Client: My target is a bacterial AlpA family transcriptional regulator, or possibly one domain of it.

Target sequence: MADQAPTEERADDAPEKDEEEQRSTIYMLWPEVMRESTLSKTVIQRLMKRGKFPLPVQLSPNRVAWVRSEFEEWDEAKKRERALEVEAA

Starting nanobody: QVQLVESGGGSVQAGGSLRLSCAASGRTSRLFAMAWFRQAPGKERENVAVISLISDRTYYAESVKGRFTISRDNAKNTVYLQMNSLKPEDTAVYYCAASREYFSGPYLEEAYDYWGQGTQVTVSS

Folding the sequences together gives this model.
Amino acid sequence: MADQAPTEERADDAPEKDEEEQRSTIYMLWPEVMRESTLSKTVIQRLMKRGKFPLPVQLSPNRVAWVRSEFEEWDEAKKRERALEVEAA
Amino acid sequence: QVQLVESGGGSVQAGGSLRLSCAASGRTSRLFAMAWFRQAPGKERENVAVISLISDRTYYAESVKGRFTISRDNAKNTVYLQMNSLKPEDTAVYYCAASREYFSGPYLEEAYDYWGQGTQVTVSS
Repeated sequence: MADQAPTEERADDAPEKDEEEQRSTIYMLWPEVMRESTLSKTVIQRLMKRGKFPLPVQLSPNRVAWVRSEFEEWDEAKKRERALEVEAA
Repeated sequence: QVQLVESGGGSVQAGGSLRLSCAASGRTSRLFAMAWFRQAPGKERENVAVISLISDRTYYAESVKGRFTISRDNAKNTVYLQMNSLKPEDTAVYYCAASREYFSGPYLEEAYDYWGQGTQVTVSS
């Protein structure tokens, strides 16, 4: 069961979900980050090196994760840029 | 093109308080973050505090946590730095900075595209 530290359960997160449906409410792993950004691992690594993508935290020697709120801020920055371009056009 | 103007600097005795203001003008609608940096004589310029204009998330240098607070007023395009419990080590020129683009290291100088002229803060013992 995917019981996360700050949130044990949410109305839509039933306890009997497999790993693909049981996600941390605080952290995102590589598959989720690639899926949600639609960017390849190589592109994300390049952007991180240039400071243009959130950096992960090392949760253990073998696990890195992105803080979800930091990913959301990056995403919101992209949406804001698009909105300003549409309004100017 | 954004212009930043700091104000509120001055002299104060240790333990006192000051409030700095940074007014942004020009094309401010595309800014992503604003920050305060400071530079003491003979030292490198260092980040003091950052505020995201997207989410209002804040970041503070360890040396100022609990004593300084960054905030903003969207209606006036103004960012503030409330400095309490001031120490002689806080003596520096304080600079306001603003970024146009997302940057994952918001405490780094390279994240910022626009800089003010600076305002002097002097804390005497």

Where is the site?

Consultant: It spans a helical face of the target, including E70, E73, A77, R80 and L84, and a loop from G51 to L55. The nanobody's CDR1 lies by target R80, CDR2 by E73, and CDR3 along the loop. Numbering is sequential along each chain, not by an antibody scheme. All structures and binding outcomes here are computed predictions, not measurements.

Client: What do F32H and F103Y do in the first trial?

Consultant: They give a predicted loss. Binder F32 rests against target A77 and R80, and binder F103 against target G51. The variant has no reliable placement. More polar rings may suit these contacts less well, but either edit could be responsible.

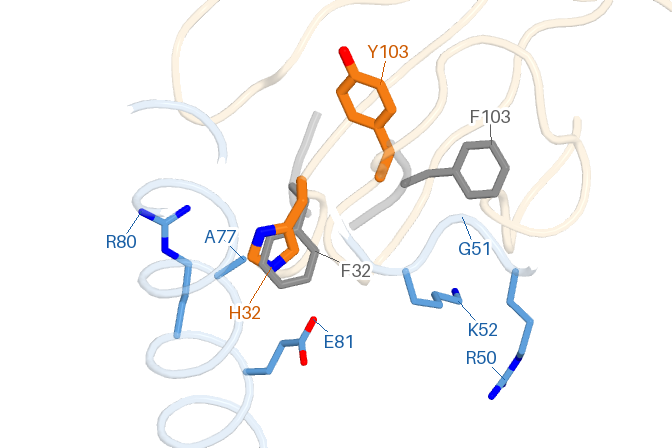
F32H and F103Y near target G51, A77 and R80, with old side chains gray, new ones orange and target residues blue. Here and below, any dashes link polar atoms that lie close in one sampled model; some don't hold up in repeat predictions, and the text doesn't count them.

Client: And L53M with S104G?

Consultant: Predicted affinity falls. Binder L53 only grazes target R80, while binder S104 lies against target G51, hydrogen-bonding backbone to backbone. The new pose is uncertain. Glycine could make that bond too, but might leave CDR3 too flexible.

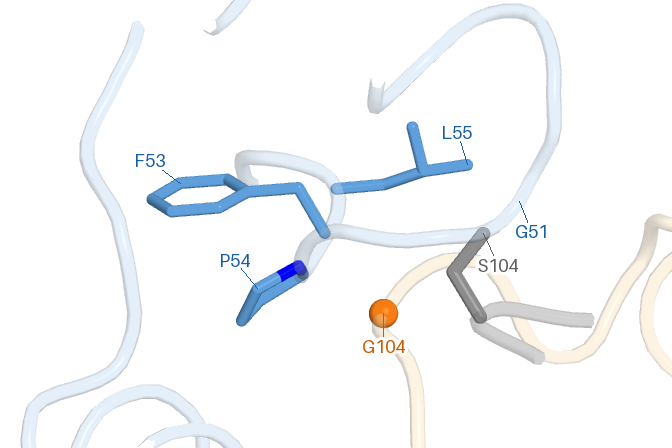
S104G beside target G51, F53 and L55.

Client: How about S29W and Y102V?

Consultant: That design is far less likely to bind, by the model. Binder S29 makes a backbone hydrogen bond to target R80, and binder Y102 nestles among target K52, F53, P54, W74 and A77. No dependable pose emerges. Valine is probably too short to span loop and helix, though the bulky tryptophan may also contribute.

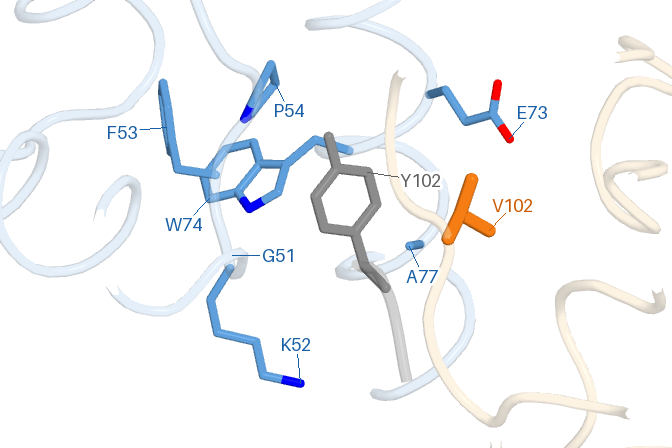
Y102V laid onto the earlier pose, among target F53, P54, W74 and A77.

Client: What about F32M with Y102R?

Consultant: A large predicted loss follows. The binder gives up the rings that meet target A77 and R80 and the hollow by target W74, and its placement becomes unclear. Flexible methionine and charged arginine may be poor substitutes for broad aromatic surfaces.

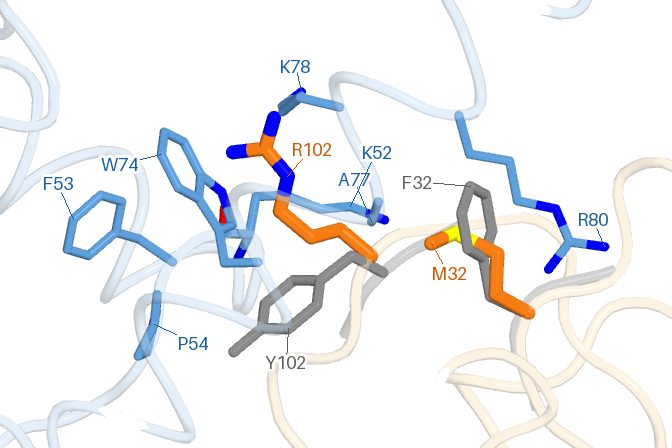
Y102R and F32M overlaid on the earlier pose, near target P54, W74, A77 and R80.

Client: What happens with S52Q and R57K?

Consultant: The model makes binding less likely. Binder S52 hydrogen-bonds to target E73, and binder R57 forms salt bridges with target E70 and E73. The new contacts are uncertain. Lysine keeps the positive charge, so side-chain length and bonding geometry may matter as well.

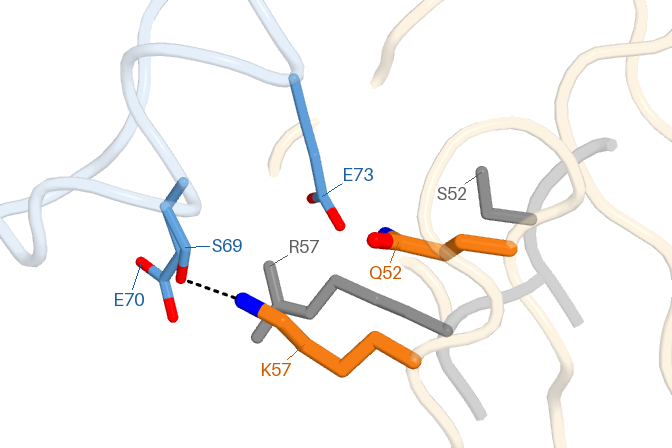
R57K and S52Q near target E70 and E73.

Client: And L53E with F103N?

Consultant: This is a predicted gain, and it becomes the baseline. Binder E53 loses the leucine's faint touch on target R80, while binder N103 merely brushes target G51 and K52. Binder F32 and I54 now press on target E73, but the bond from binder S29 to target R80 goes, as does the bridge from binder R57 to target E70. These contacts don't readily explain the gain.

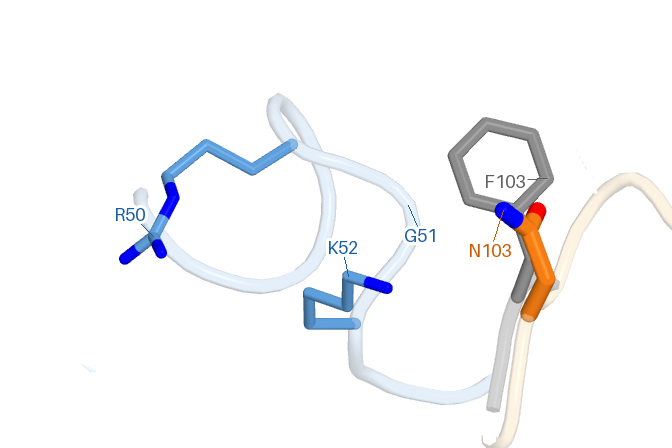
F103N beside target R50, G51 and K52.

Client: What does R57Y do?

Consultant: Predicted affinity falls sharply. Binder R57 pairs with target E73 in the baseline, whereas the tyrosine variant finds no convincing pose. This edit stands alone, so the loss belongs to position 57, probably because a neutral ring cannot replace the salt bridge.

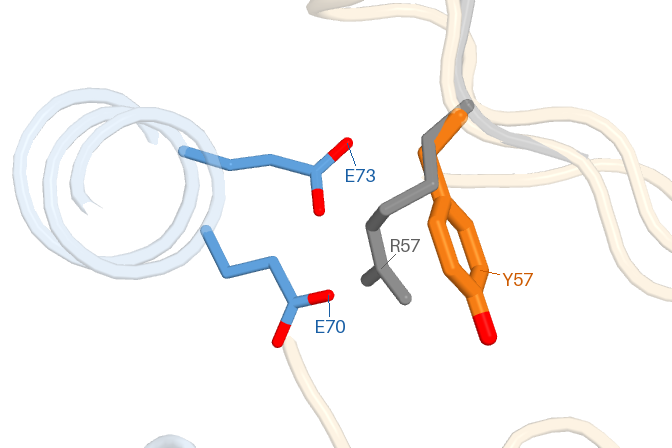
R57Y laid onto the earlier pose, by target E70 and E73.

Client: And R57Q together with S104Q?

Consultant: The predicted loss is large. The edits replace the arginine bridging to target E73 and the serine tucked against target G51, leaving the pose unresolved. Glutamine lacks the charge at binder position 57 and may crowd the target loop from position 104.

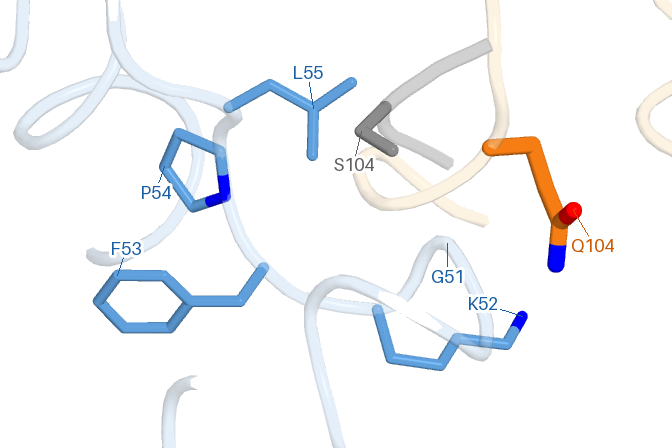
S104Q overlaid on the earlier pose, beside target G51 through L55.

Client: How do N103F and Y107R fare?

Consultant: Predicted affinity is about unchanged, so the baseline stays. Binder F103 regains firmer contact with target G51, and binder R57 now touches target S69. Neither residue at binder position 107 steadily meets the target. Position 103 seems to accept phenylalanine or asparagine, unless the edits offset each other.

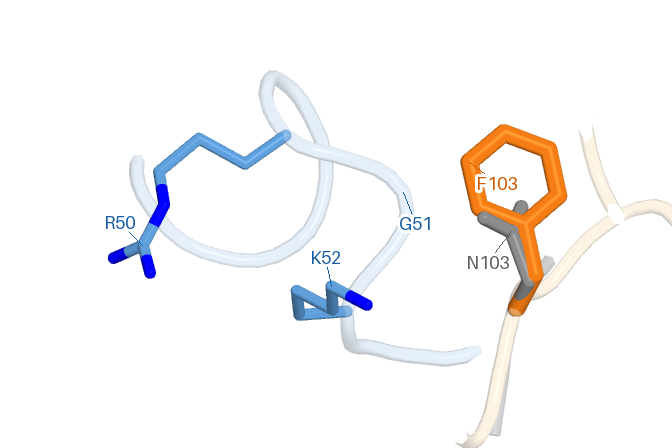
N103F beside target R50, G51 and K52.

Client: What about S55N and R57P?

Consultant: Binding becomes far less likely, by the model. Binder S55 and R57 both engage target E73, by hydrogen bond and salt bridge respectively, and the variant cannot be placed reliably. Proline removes the charge and may distort CDR2; the asparagine's share is unknown.

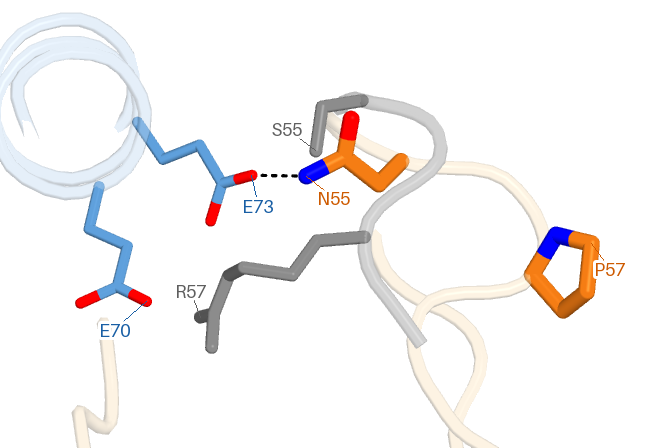
S55N and R57P near target E70 and E73.

Client: What does G105Y do?

Consultant: Predicted affinity rises, and the edit joins the baseline. Binder G105 has no lasting target contact, whereas the tyrosine lies against target G51 and L55. Neighbouring binder S104 also gains hydrogen bonds to the backbone of target G51 and F53. The ring plausibly covers nonpolar surface and steadies CDR3 along the loop.

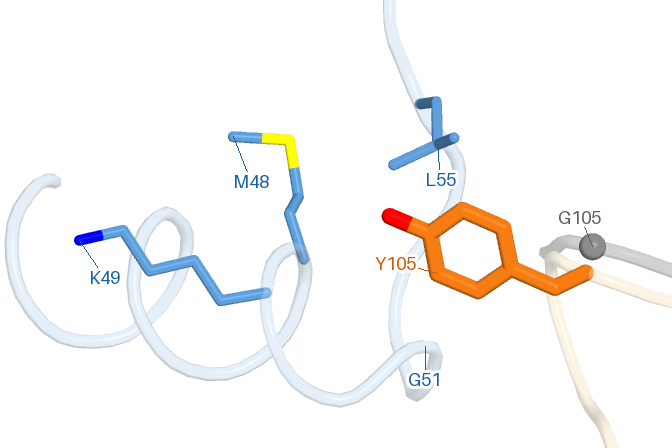
G105Y near target M48, G51 and L55.

Client: And E101Q with N103K?

Consultant: They bring a large predicted loss. Binder E101 lightly touches target K52 and E81, and Q101 keeps only the former. Binder N103 skims target G51, while K103 puts a positive charge near target K52. Binder Y102 also loses its backbone bond to target K52 and its contact with target P54. Removing an acid and adding a base beside a lysine probably creates repulsion.

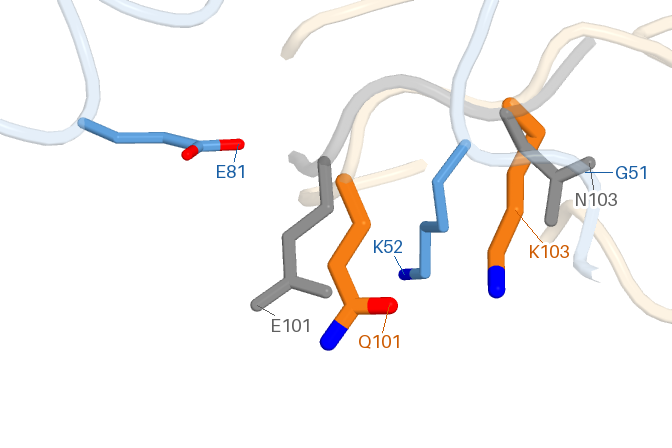
E101Q and N103K near target G51, K52 and E81.

Client: How about L31G and S99T?

Consultant: The design is more likely to bind, by the model, and both edits carry forward. Binder L31 only grazes target R80, but G31 hydrogen-bonds to it through the backbone. Binder position 99 has no steady contact either way. Elsewhere, binder T28 bonds to target E87, binder R100 meets target L84, and the backbone of binder Y102 bonds to target E81. Either edit may help the loops settle against the helix.

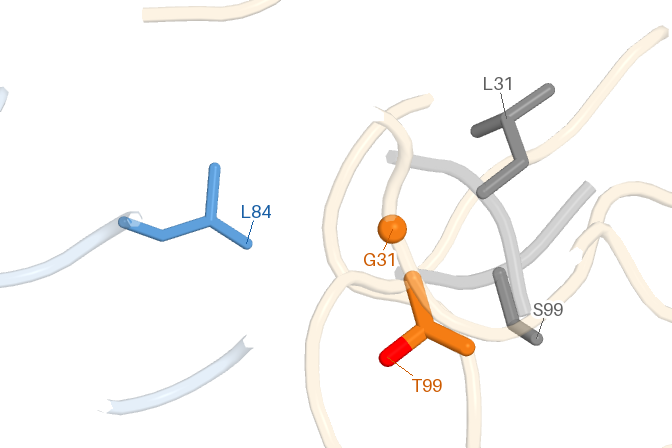
L31G and S99T with target L84.

Client: What comes of E53L and A111I?

Consultant: A predicted gain, making this the baseline. Binder E53 by now just brushes target R80; the restored leucine makes a backbone hydrogen bond to it. Binder S55 fits closer to target E73, though hydrogen bonds to target E87, K52 and F53 disappear. Binder position 111 has no stable target contact before or after, but an indirect effect is possible, so neither edit earns sole credit.

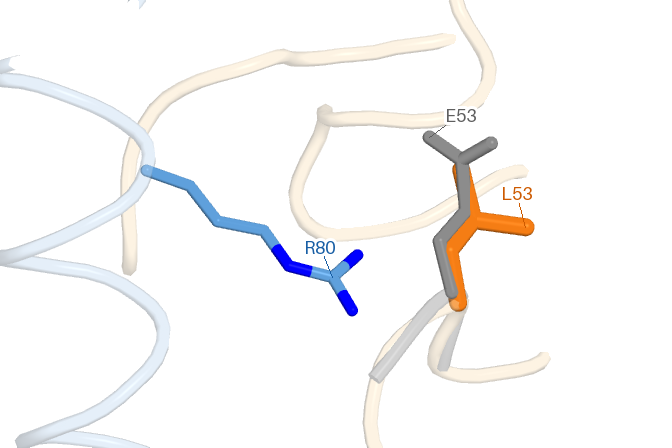
E53L beside target R80.

Client: And I54K with S104H?

Consultant: Predicted affinity falls steeply. Binder I54 sits among target E73, E76, A77 and R80, while binder S104 bonds to the backbone of target G51. The variant has no trustworthy pose. Despite the nearby acids, position 54 may need compact nonpolar bulk, and histidine may fit poorly where the small serine sits.

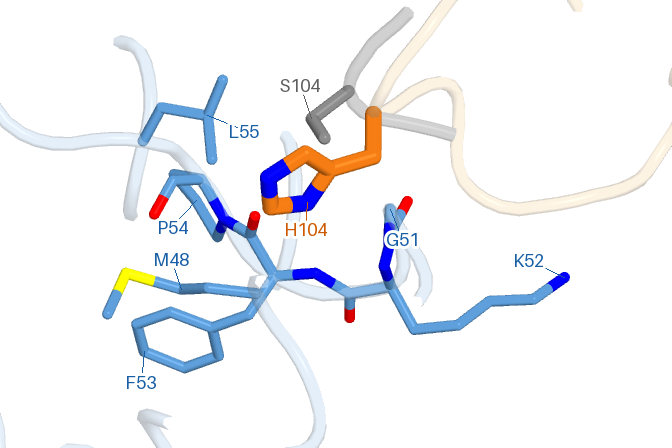
S104H laid onto the earlier pose, near target G51, F53 and L55.

Client: What do G31W and I54F do?

Consultant: By the model, binding is much less likely. Binder W31 loses the glycine's bond to target R80. Binder F54 still reaches target E76, A77 and R80, but no longer E73. CDR3 also loses contacts with target P54 and E81, despite regaining bonds to the target loop. The larger rings may shift the nanobody along the site.

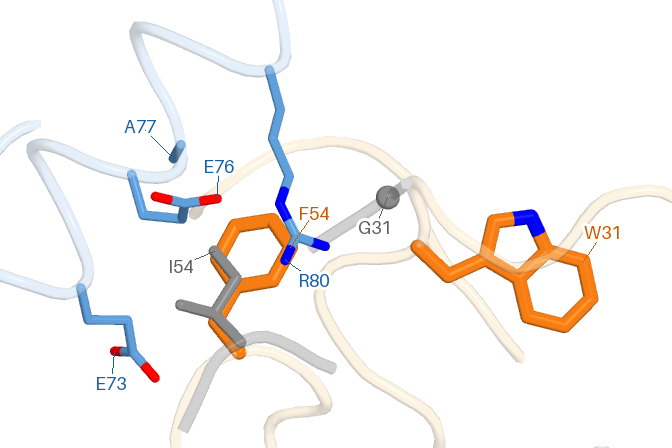
I54F and G31W near target E73, E76, A77 and R80.

Client: How does the trial with R30S and Y105N go?

Consultant: It ends in a predicted loss. Binder position 30 only skims target R80 and L84 with either side chain. Binder N105 gives up the tyrosine's hold on target G51 and L55, and binder S104 loses a hydrogen bond to target G51. That suggests the missing ring matters more, without isolating it.

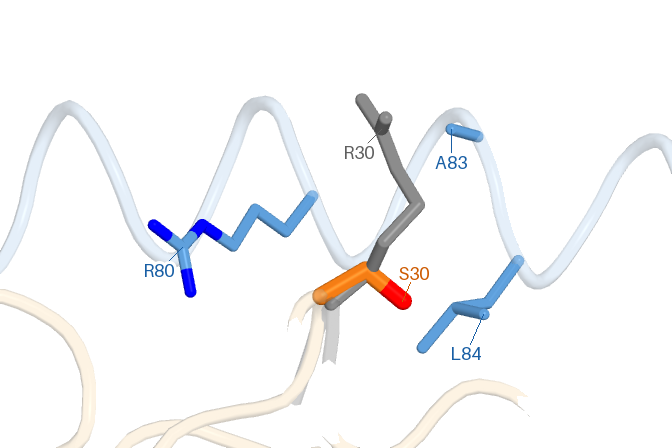
R30S near target R80, A83 and L84.

Client: And R27Y with Y105D?

Consultant: Here the predicted loss is large. Binder R27 lightly touches target L84 and E87, and binder Y105 covers target G51 and L55; neither replacement holds a contact. Binder S104 again loses a bond to target G51. Aspartate probably suits that nonpolar patch poorly, and losing an arginine near target E87 may add to the cost.

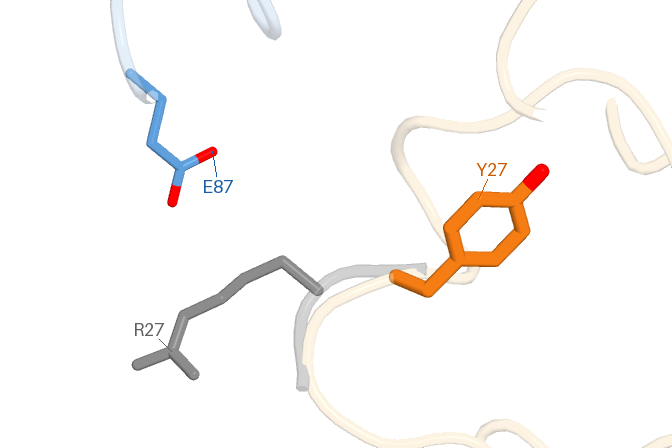
R27Y beside target E87.

Client: What about S29Y and I54W?

Consultant: Predicted affinity falls a long way. Binder Y29 lacks the serine's backbone bond to target R80, and binder G31 loses its own. Binder W54 keeps target A77 and R80 but lets go of E73 and E76. Contacts with target E81 and L84 also vanish, although bonds to the target loop return. Extra bulk may lever the binder off the helix.

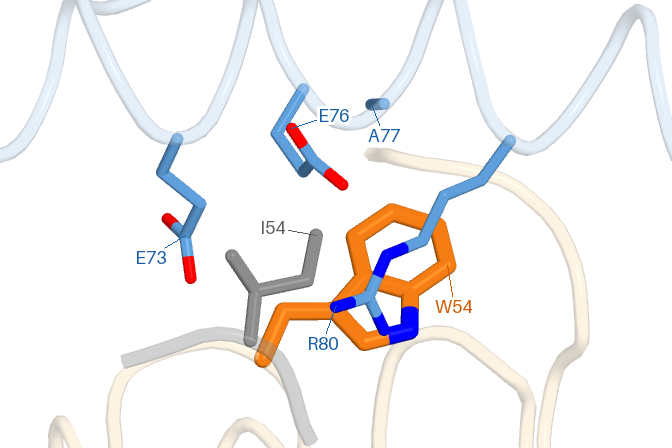
I54W near target E73, E76, A77 and R80.

Client: Which design is best overall?

Consultant: The baseline reached with E53L and A111I. It differs from the start by L31G, S99T, F103N, G105Y and A111I, with position 53 back to leucine. By the model, it is far more likely to bind than the starting nanobody, and its interface is predicted with confidence.

Final sequence: QVQLVESGGGSVQAGGSLRLSCAASGRTSRGFAMAWFRQAPGKERENVAVISLISDRTYYAESVKGRFTISRDNAKNTVYLQMNSLKPEDTAVYYCAATREYNSYPYLEEIYDYWGQGTQVTVSS

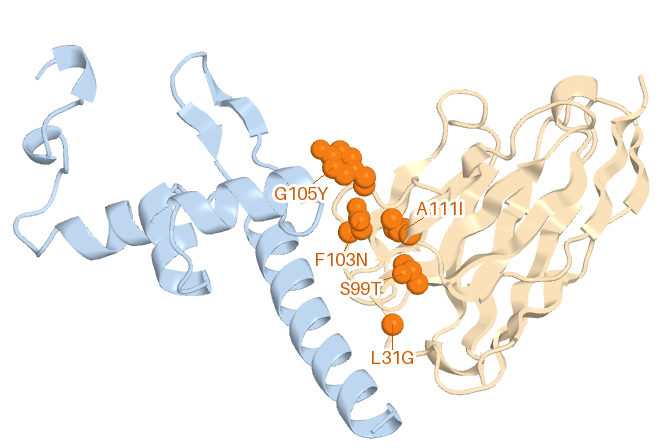
The whole final complex, with the target pale blue, the binder pale orange and side chains that differ from the start as orange spheres.

Client: So what does this target want from a binder?

Consultant: At target E70 and E73, the predictions favor an arginine at binder position 57, with the small hydroxyls of binder S52 and S55 bonding to target E73. Binder I54 supplies compact nonpolar contact along the helix, beside the ring of binder F32. Target R80 is held by the backbones of binder S29, G31 and L53, and small residues at 29 and 31 appear to suit that arrangement.

In CDR3, they favor tyrosine at 102, spanning the target's loop and helix, and tyrosine at 105, covering target G51 and L55. Between them, binder S104 bonds to the target backbone, while acidic binder E101 pairs with target K52.

They argue against replacing binder R57 or either tyrosine, putting positive charge near target K52, or adding bulk at binder positions 29, 31, 54 and 104. The evidence is cleanest for binder R57 and Y105, where edits stand alone; the rest is inferred from paired edits and modelled contacts.